Client: How can a binder grip a protein surface where acidic side chains, which favor water, lie among greasy ones, which favor burial? My target is a DUF2695 domain-containing protein from Mycobacterium.

Its sequence is: MATSSDKERRKQLRDAYKQAEREAGPKLTRIDYEQLEDLLDYLEEQFDEEPCDHSARHAQRWAESRHIAWAGLAPELQEFGGYCDCEIVMNVVPEEVFG

My starting nanobody (VHH) is: AVQLQASGGGFVQPGGSLRLSCAASGFTSGIKAMGWFRQAPGKEREFVSAISGRGGLTYYADSVKGRFTISRDNSKNTVYLQMNSLRAEDTATYYCARGVFSFSGDDVSVHSGDVWGQGTQVTVSS

Backbone model:
Amino acid sequence: MATSSDKERRKQLRDAYKQAEREAGPKLTRIDYEQLEDLLDYLEEQFDEEPCDHSARHAQRWAESRHIAWAGLAPELQEFGGYCDCEIVMNVVPEEVFG
Amino acid sequence: AVQLQASGGGFVQPGGSLRLSCAASGFTSGIKAMGWFRQAPGKEREFVSAISGRGGLTYYADSVKGRFTISRDNSKNTVYLQMNSLRAEDTATYYCARGVFSFSGDDVSVHSGDVWGQGTQVTVSS
Repeated sequence: MATSSDKERRKQLRDAYKQAEREAGPKLTRIDYEQLEDLLDYLEEQFDEEPCDHSARHAQRWAESRHIAWAGLAPELQEFGGYCDCEIVMNVVPEEVFG
Repeated sequence: AVQLQASGGGFVQPGGSLRLSCAASGFTSGIKAMGWFRQAPGKEREFVSAISGRGGLTYYADSVKGRFTISRDNSKNTVYLQMNSLRAEDTATYYCARGVFSFSGDDVSVHSGDVWGQGTQVTVSS
């Protein structure tokens, strides 16, 4: 039978594991909240001129123009469901990413 | 948890109009994309329209372009579908959904684990 101290220790370890699991969800580390808003504004402006061609070409152009490495940013956007320009606008929500 | 409540369906004659509403309630940590899907008896659920969380991007199935308009009022956490020039083939149960949207080819879908509202019936008949 576990002692009272053993039960408390196991609870603490379980709680820490659950916290780490929540924190292990997708993260956006290559840009911050304000940069993400800038990206979304940029992409929406492109859609005023042309429909999405289901590539991420405008997001890539945006990243290059801000000197952000696309190779590091793209996989992070994809973890939130942003595989193309329109999916980034639809799925990558600043308040949920950084919230 | 987020709950979605779709409303505004009804009976209407061909050429008529209806406005559907989808109100979101519960915990939300941002303004997510929302969309409308519909399902007629014996048919698969099909995409109708979607709107980005900020409202800057809208999408429509070809069958409804020019007749339906999606909009949102984020102060009320509500998305609307204005349906004009209704036709018999628009008869269906309309569902709103919130989640991660996929635009694979010409198909638009919302992934498993996303939130769906109760449906609202739209019937277009003489």

Consultant: It has to cover the greasy parts while compensating polar groups for the water they lose. Every structure and binding outcome here is a prediction from a modeled interface, and none is measured. Numbering is sequential along each chain, with no antibody scheme.

Client: If the binder carries S29Y/A33V/G56V, does binding get stronger?

Consultant: No, it is predicted to weaken sharply. Originally, binder A33 in CDR1 rests on target M90, while S29 grazes target E95 and E96, and G56 grazes target E44. The variant has no reliable pose. All three side chains grow, so crowding is plausible. The starting design remains the current lead.

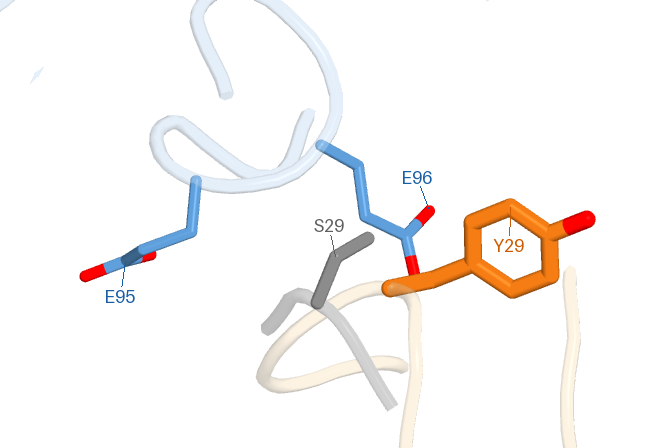
S29Y overlaid on the earlier pose near target E95 and E96, with the old side chain gray, the new one orange and target residues blue. Only one of the repeated predictions is pictured each time, with dashes for its possible hydrogen bonds; the text counts only contacts that most of the models share.

Client: Suppose the current lead acquires I31T/I51V/G99L. Which way does binding move?

Consultant: Downward, most likely. Binder T31 gains contact with target E95, while V51 and L99 only skim the surface. The pose shifts, and binder R54 loses its salt bridge to target E44, which may outweigh the gain.

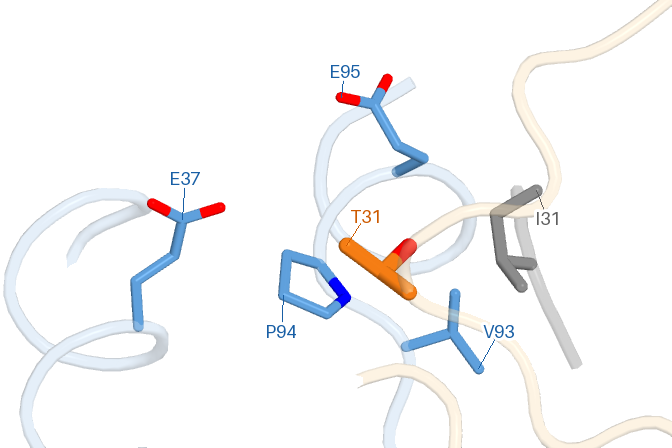
I31T with target E37, V93, P94 and E95.

Client: Can I order I31V/K32P/V108F without worrying about losing binding?

Consultant: Yes, predicted binding holds about steady. Proline removes the salt bridge from binder K32 to target E96, V31 stays marginal, and F108 in CDR3 newly reaches target M90. Gains and losses may cancel, and these edits are not kept.

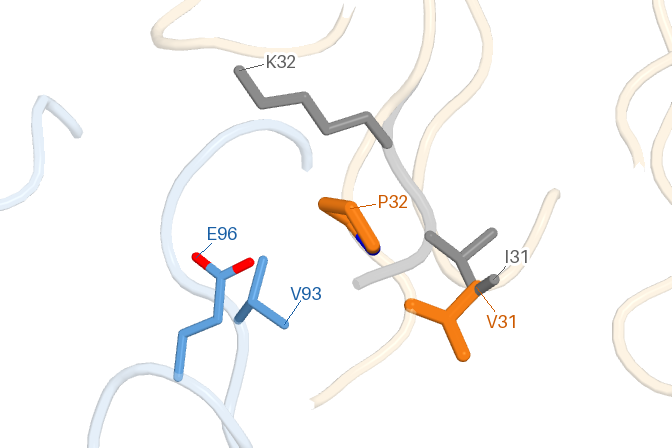
K32P and I31V with target V93 and E96.

Client: Is S29M/A33L an upgrade or a downgrade?

Consultant: A large predicted downgrade, with no dependable pose. As in the first step, binder positions 29 and 33 both grow. Leucine may fit poorly where alanine meets target M90, but I cannot separate the two edits.

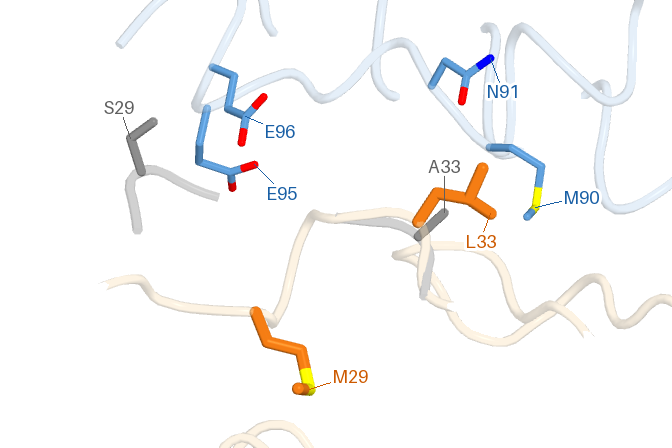
A33L and S29M on the earlier pose, with target M90, N91, E95 and E96.

Client: Assess whether S52N/G56T/F103I gains or loses affinity.

Consultant: It is predicted to gain, and becomes the current lead. In CDR2, N52 keeps serine's contacts with target V89 and M90 and adds a hydrogen bond to the V89 backbone. Binder T56 supplies a hydrogen bond to target E44, which glycine only brushes. In CDR3, I103 gives up target H54 but still covers C86, E87 and M90. The added hydrogen bonds plausibly help, although binder K32 loses its salt bridge.

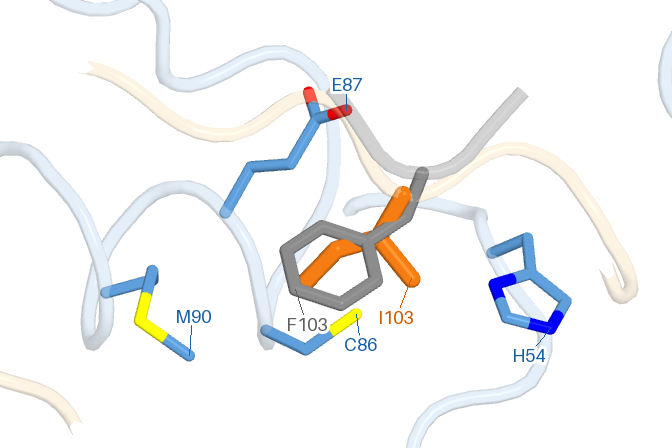
F103I, with the old binder laid onto the new pose, beside target H54, C86, E87 and M90.

Client: Does N52H/I103V improve recognition of the target?

Consultant: No, predicted recognition worsens greatly, and no pose is trustworthy. Histidine may be unable to copy asparagine's bond to the target V89 backbone, and valine offers less surface to target M90.

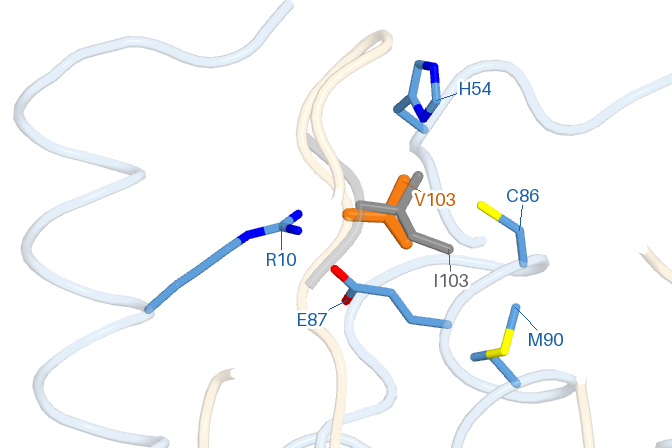
I103V on the earlier pose, with target R10, H54, C86, E87 and M90.

Client: If the binder carries T56V/Y59W/S104M, does it bind more strongly?

Consultant: No, it is expected to bind far more weakly. Valine matches threonine's shape but lacks the hydroxyl, so its hydrogen bond to target E44 goes. Binder N52 switches its bond from target V89 to E44. W59 keeps tyrosine's partners, and M104 reaches target D6 and R9, apparently too little to offset the disturbed CDR2 bonds.

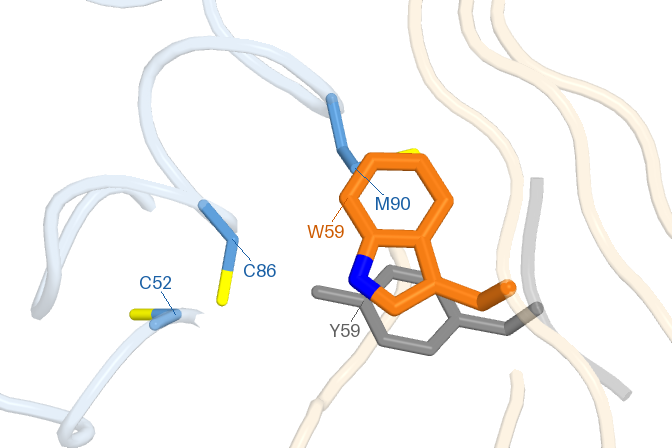
Y59W with target C52, C86 and M90.

Client: Where does binding go if the current lead acquires A33W/L57F?

Consultant: Downward, by prediction. Binder W33 still meets target M90, and F57 keeps leucine's partners, target F47, C86, V89 and M90. However, the pose moves, and binder T56, Y59 and V100 each lose packing. Accommodating the rings may cost contact elsewhere.

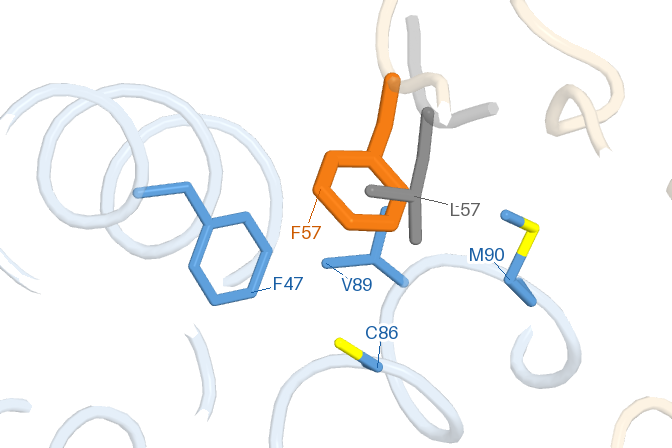
L57F with target F47, C86, V89 and M90.

Client: Can I order T56K/S104M/S109G and expect to keep binding?

Consultant: No, predicted binding drops steeply. Lysine looks like a natural partner for target E44, yet K56 lies against it without a salt bridge and loses threonine's hydrogen bond. Binder M104 and G109 make little or no contact. Geometry seems to matter more than charge at position 56.

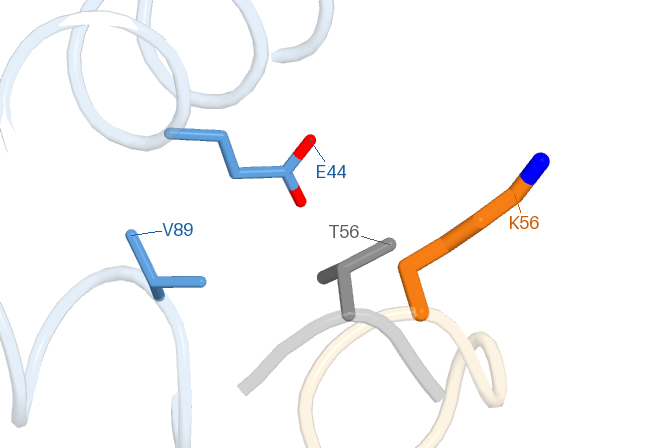
T56K with target E44 and V89.

Client: For binding, is A33P/G53N/V110L an upgrade or a downgrade?

Consultant: A predicted upgrade, and all three edits carry forward. Compact P33 keeps alanine's contact with target M90, and N53 reaches target V93, where glycine has no stable contact. Binder position 110 stays off the interface, and K32 regains its salt bridge to target E96. Proline may also steady CDR1, but no edit earns the credit alone.

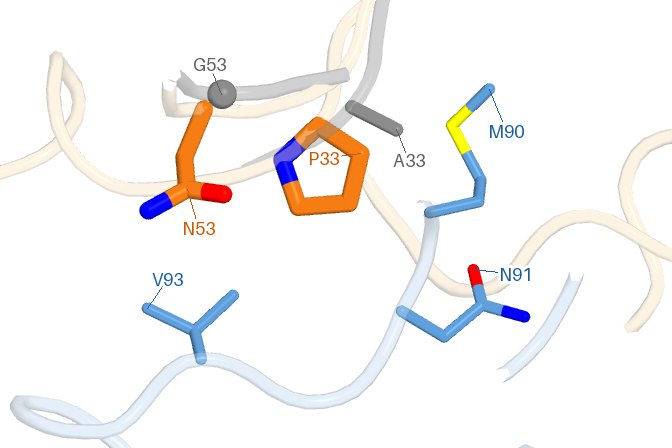
A33P and G53N with target M90, N91 and V93.

Client: Does R54Y/I103K confer better recognition?

Consultant: No, modeled recognition is far worse, with no credible pose. Binder R54 pairs with target D41 and E44, and tyrosine lacks the charge to do so. Lysine meanwhile puts a charge where isoleucine covers target C86 and M90. Either could be costly.

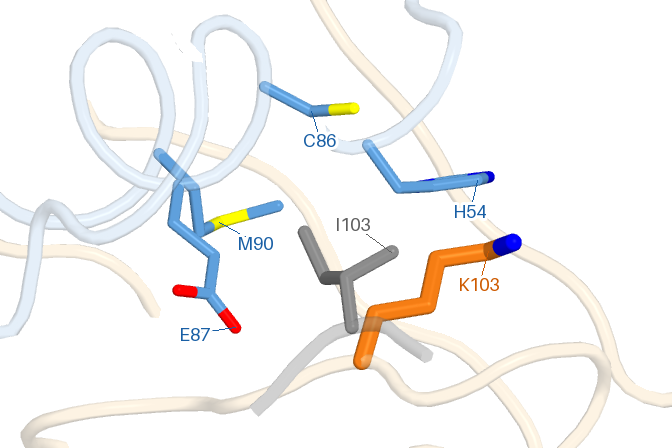
I103K on the earlier pose, with target H54, C86, E87 and M90.

Client: With P33W/R54H/I103Q, does binding get stronger?

Consultant: No, it is predicted to weaken greatly, and the pose is unresolved. Mostly neutral histidine is probably a poor substitute for arginine beside target D41 and E44. The other edits bring bulk and polarity to two binder positions that touch target M90.

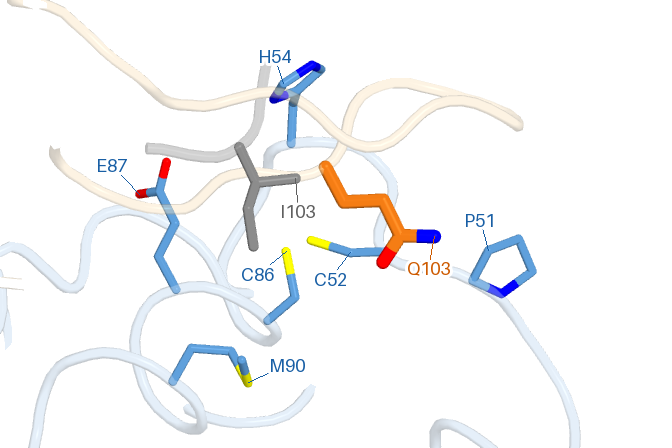
I103Q with target P51, C52, H54, C86, E87 and M90.

Client: Imagine the current lead with I31R/R54V/I103V. Which direction does binding take?

Consultant: Far downward, in the model. Binder R31 turns a packing contact with target E95 into a salt bridge, but V54 loses all of arginine's steady contacts, V103 no longer reaches target M90, and the pose shifts. A new charge pair elsewhere apparently cannot make up for those losses.

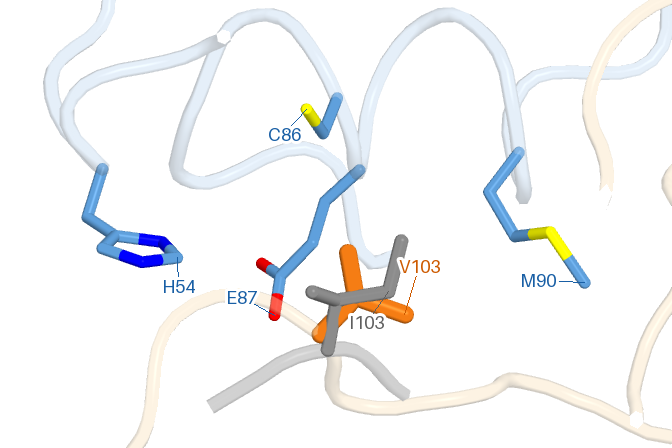
I103V with target H54, C86, E87 and M90.

Client: Can I order D107T/H111L/D114G without sacrificing binding?

Consultant: Yes, binding is expected to hold steady. These CDR3 positions have no lasting target contact before or after. Removing negative charge there brings no evident benefit, even against an acidic site, so the current lead stays.

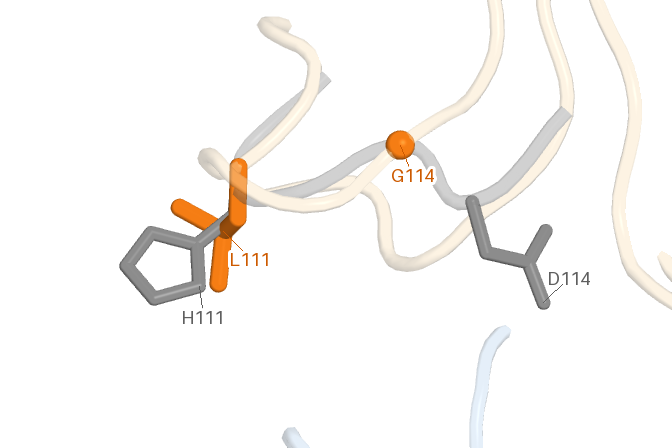
D114G and H111L, with no target residue close enough to draw.

Client: Is K32P/I103F/D106S a move up or down?

Consultant: A long way down, by prediction. Binder P32 loses the salt bridge to target E96, though binder R98 forms one. F103 keeps isoleucine's partners, and position 106 stays out of contact. Binder N52 loses its bond to the target V89 backbone, which may matter, but the contacts do not fully explain so large a drop.

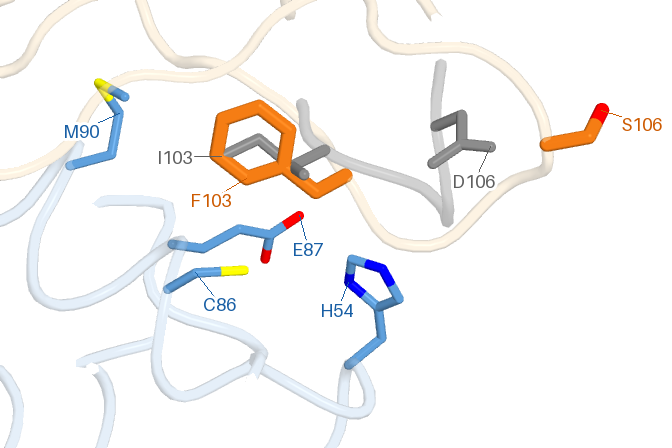
I103F and D106S with target H54, C86, E87 and M90.

Client: Does K32G/V100T improve recognition?

Consultant: Yes, predicted recognition improves, and this becomes the current lead. Glycine gives up lysine's salt bridge to target E96, and binder R98 takes it over. T100 sits against target N91 as valine does. Its hydroxyl may suit that polar neighbor better, though no new hydrogen bond appears.

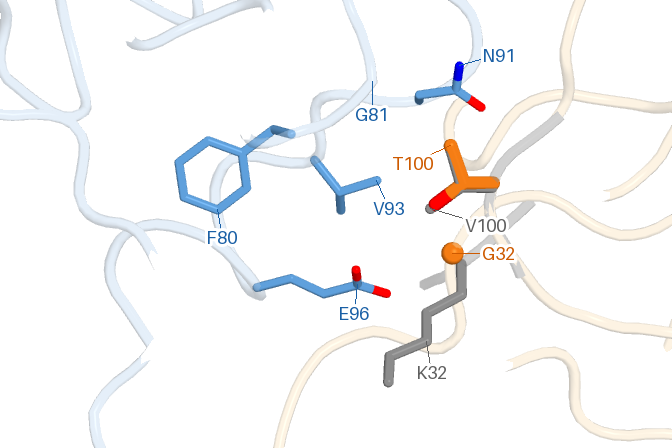
V100T and K32G with target F80, G81, N91, V93 and E96.

Client: If the current lead takes on T56G/T100V, which way does binding move?

Consultant: Downward, the prediction says. Binder G56 loses the hydrogen bond to target E44, and V100 now only skims target N91, F80 and G81. This supports keeping the threonines without showing which matters more.

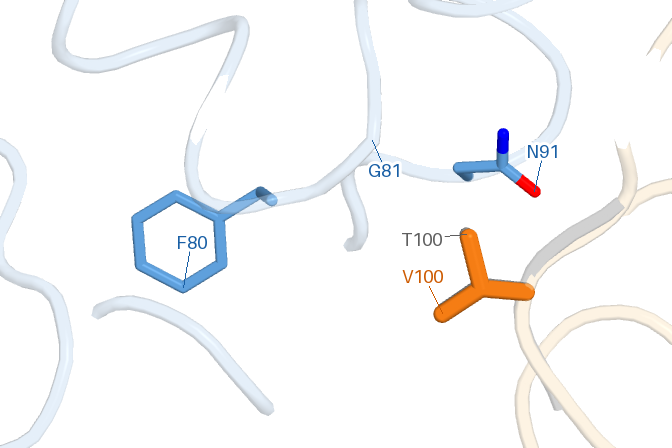
T100V with target F80, G81 and N91.

Client: Can I order P33A/N52S/T56G without risking binding?

Consultant: No, computed binding falls sharply. Binder A33 still touches target M90, but S52 and G56 lose the hydrogen bonds to target V89 and E44, along with close packing. That fits the idea that these CDR2 positions help anchor the binder.

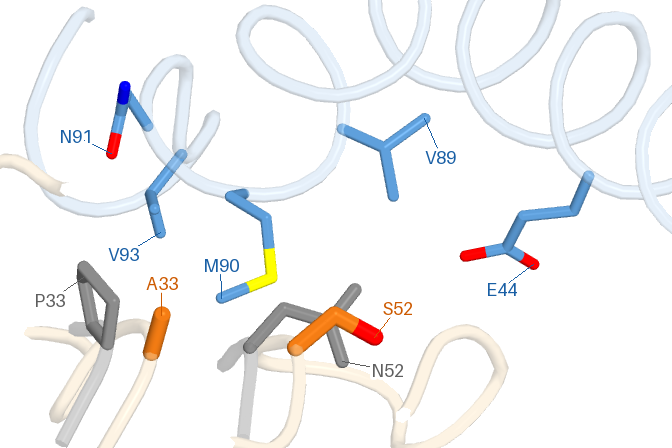
N52S and P33A with target E44, V89, M90, N91 and V93.

Client: Assess G32S/I51L/F101D for a gain or loss of affinity.

Consultant: A heavy loss is predicted, with no convincing pose. Binder G32 and I51 hardly meet the target, whereas F101 lies on target M90 and makes a backbone hydrogen bond to N91. I suspect aspartate, which replaces a greasy ring with negative charge near an acidic surface, but this step does not isolate it.

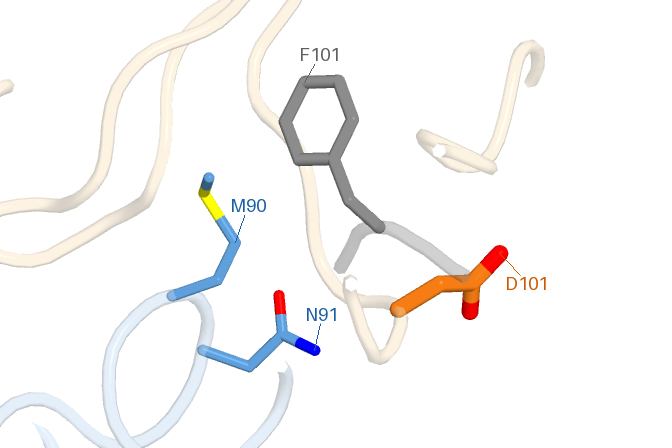
F101D on the earlier pose, with target M90 and N91.

Client: Which design is best overall?

Consultant: The one carrying K32G/A33P/S52N/G53N/G56T/V100T/F103I/V110L. It is predicted to bind far better than the start, and its modeled interface is confident.

Its sequence is: AVQLQASGGGFVQPGGSLRLSCAASGFTSGIGPMGWFRQAPGKEREFVSAINNRGTLTYYADSVKGRFTISRDNSKNTVYLQMNSLRAEDTATYYCARGTFSISGDDVSLHSGDVWGQGTQVTVSS

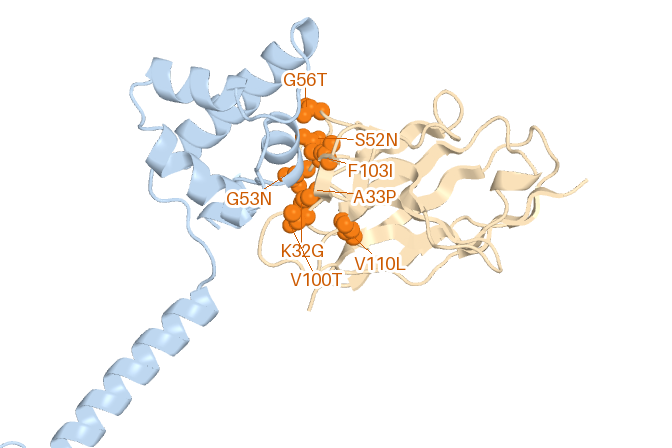
The final complex, with the target pale blue, the binder pale orange and side chains that differ from the start as orange spheres.

Client: What does this target want from a binder?

Consultant: The predictions favor a largely nonpolar cover over target M90, made from binder P33, L57, Y59, F101 and I103, with backbone hydrogen bonds from CDR3 to target H54, E87 and N91. Around it, they favor well-placed polar groups: binder N52 bonding to the target V89 backbone, T56 bonding to target E44, N53 against target V93 and T100 against target N91. Arginines meet the acids, with binder R54 bridging target E37, D41 and E44, and binder R98 bridging target E96.

Because the edits come in groups, the cautions are inferences. The predictions disfavor bulky or branched side chains at binder position 33, replacing R54, losing the hydrogen bonds at 52 and 56, and putting charged or polar side chains at 101 or 103.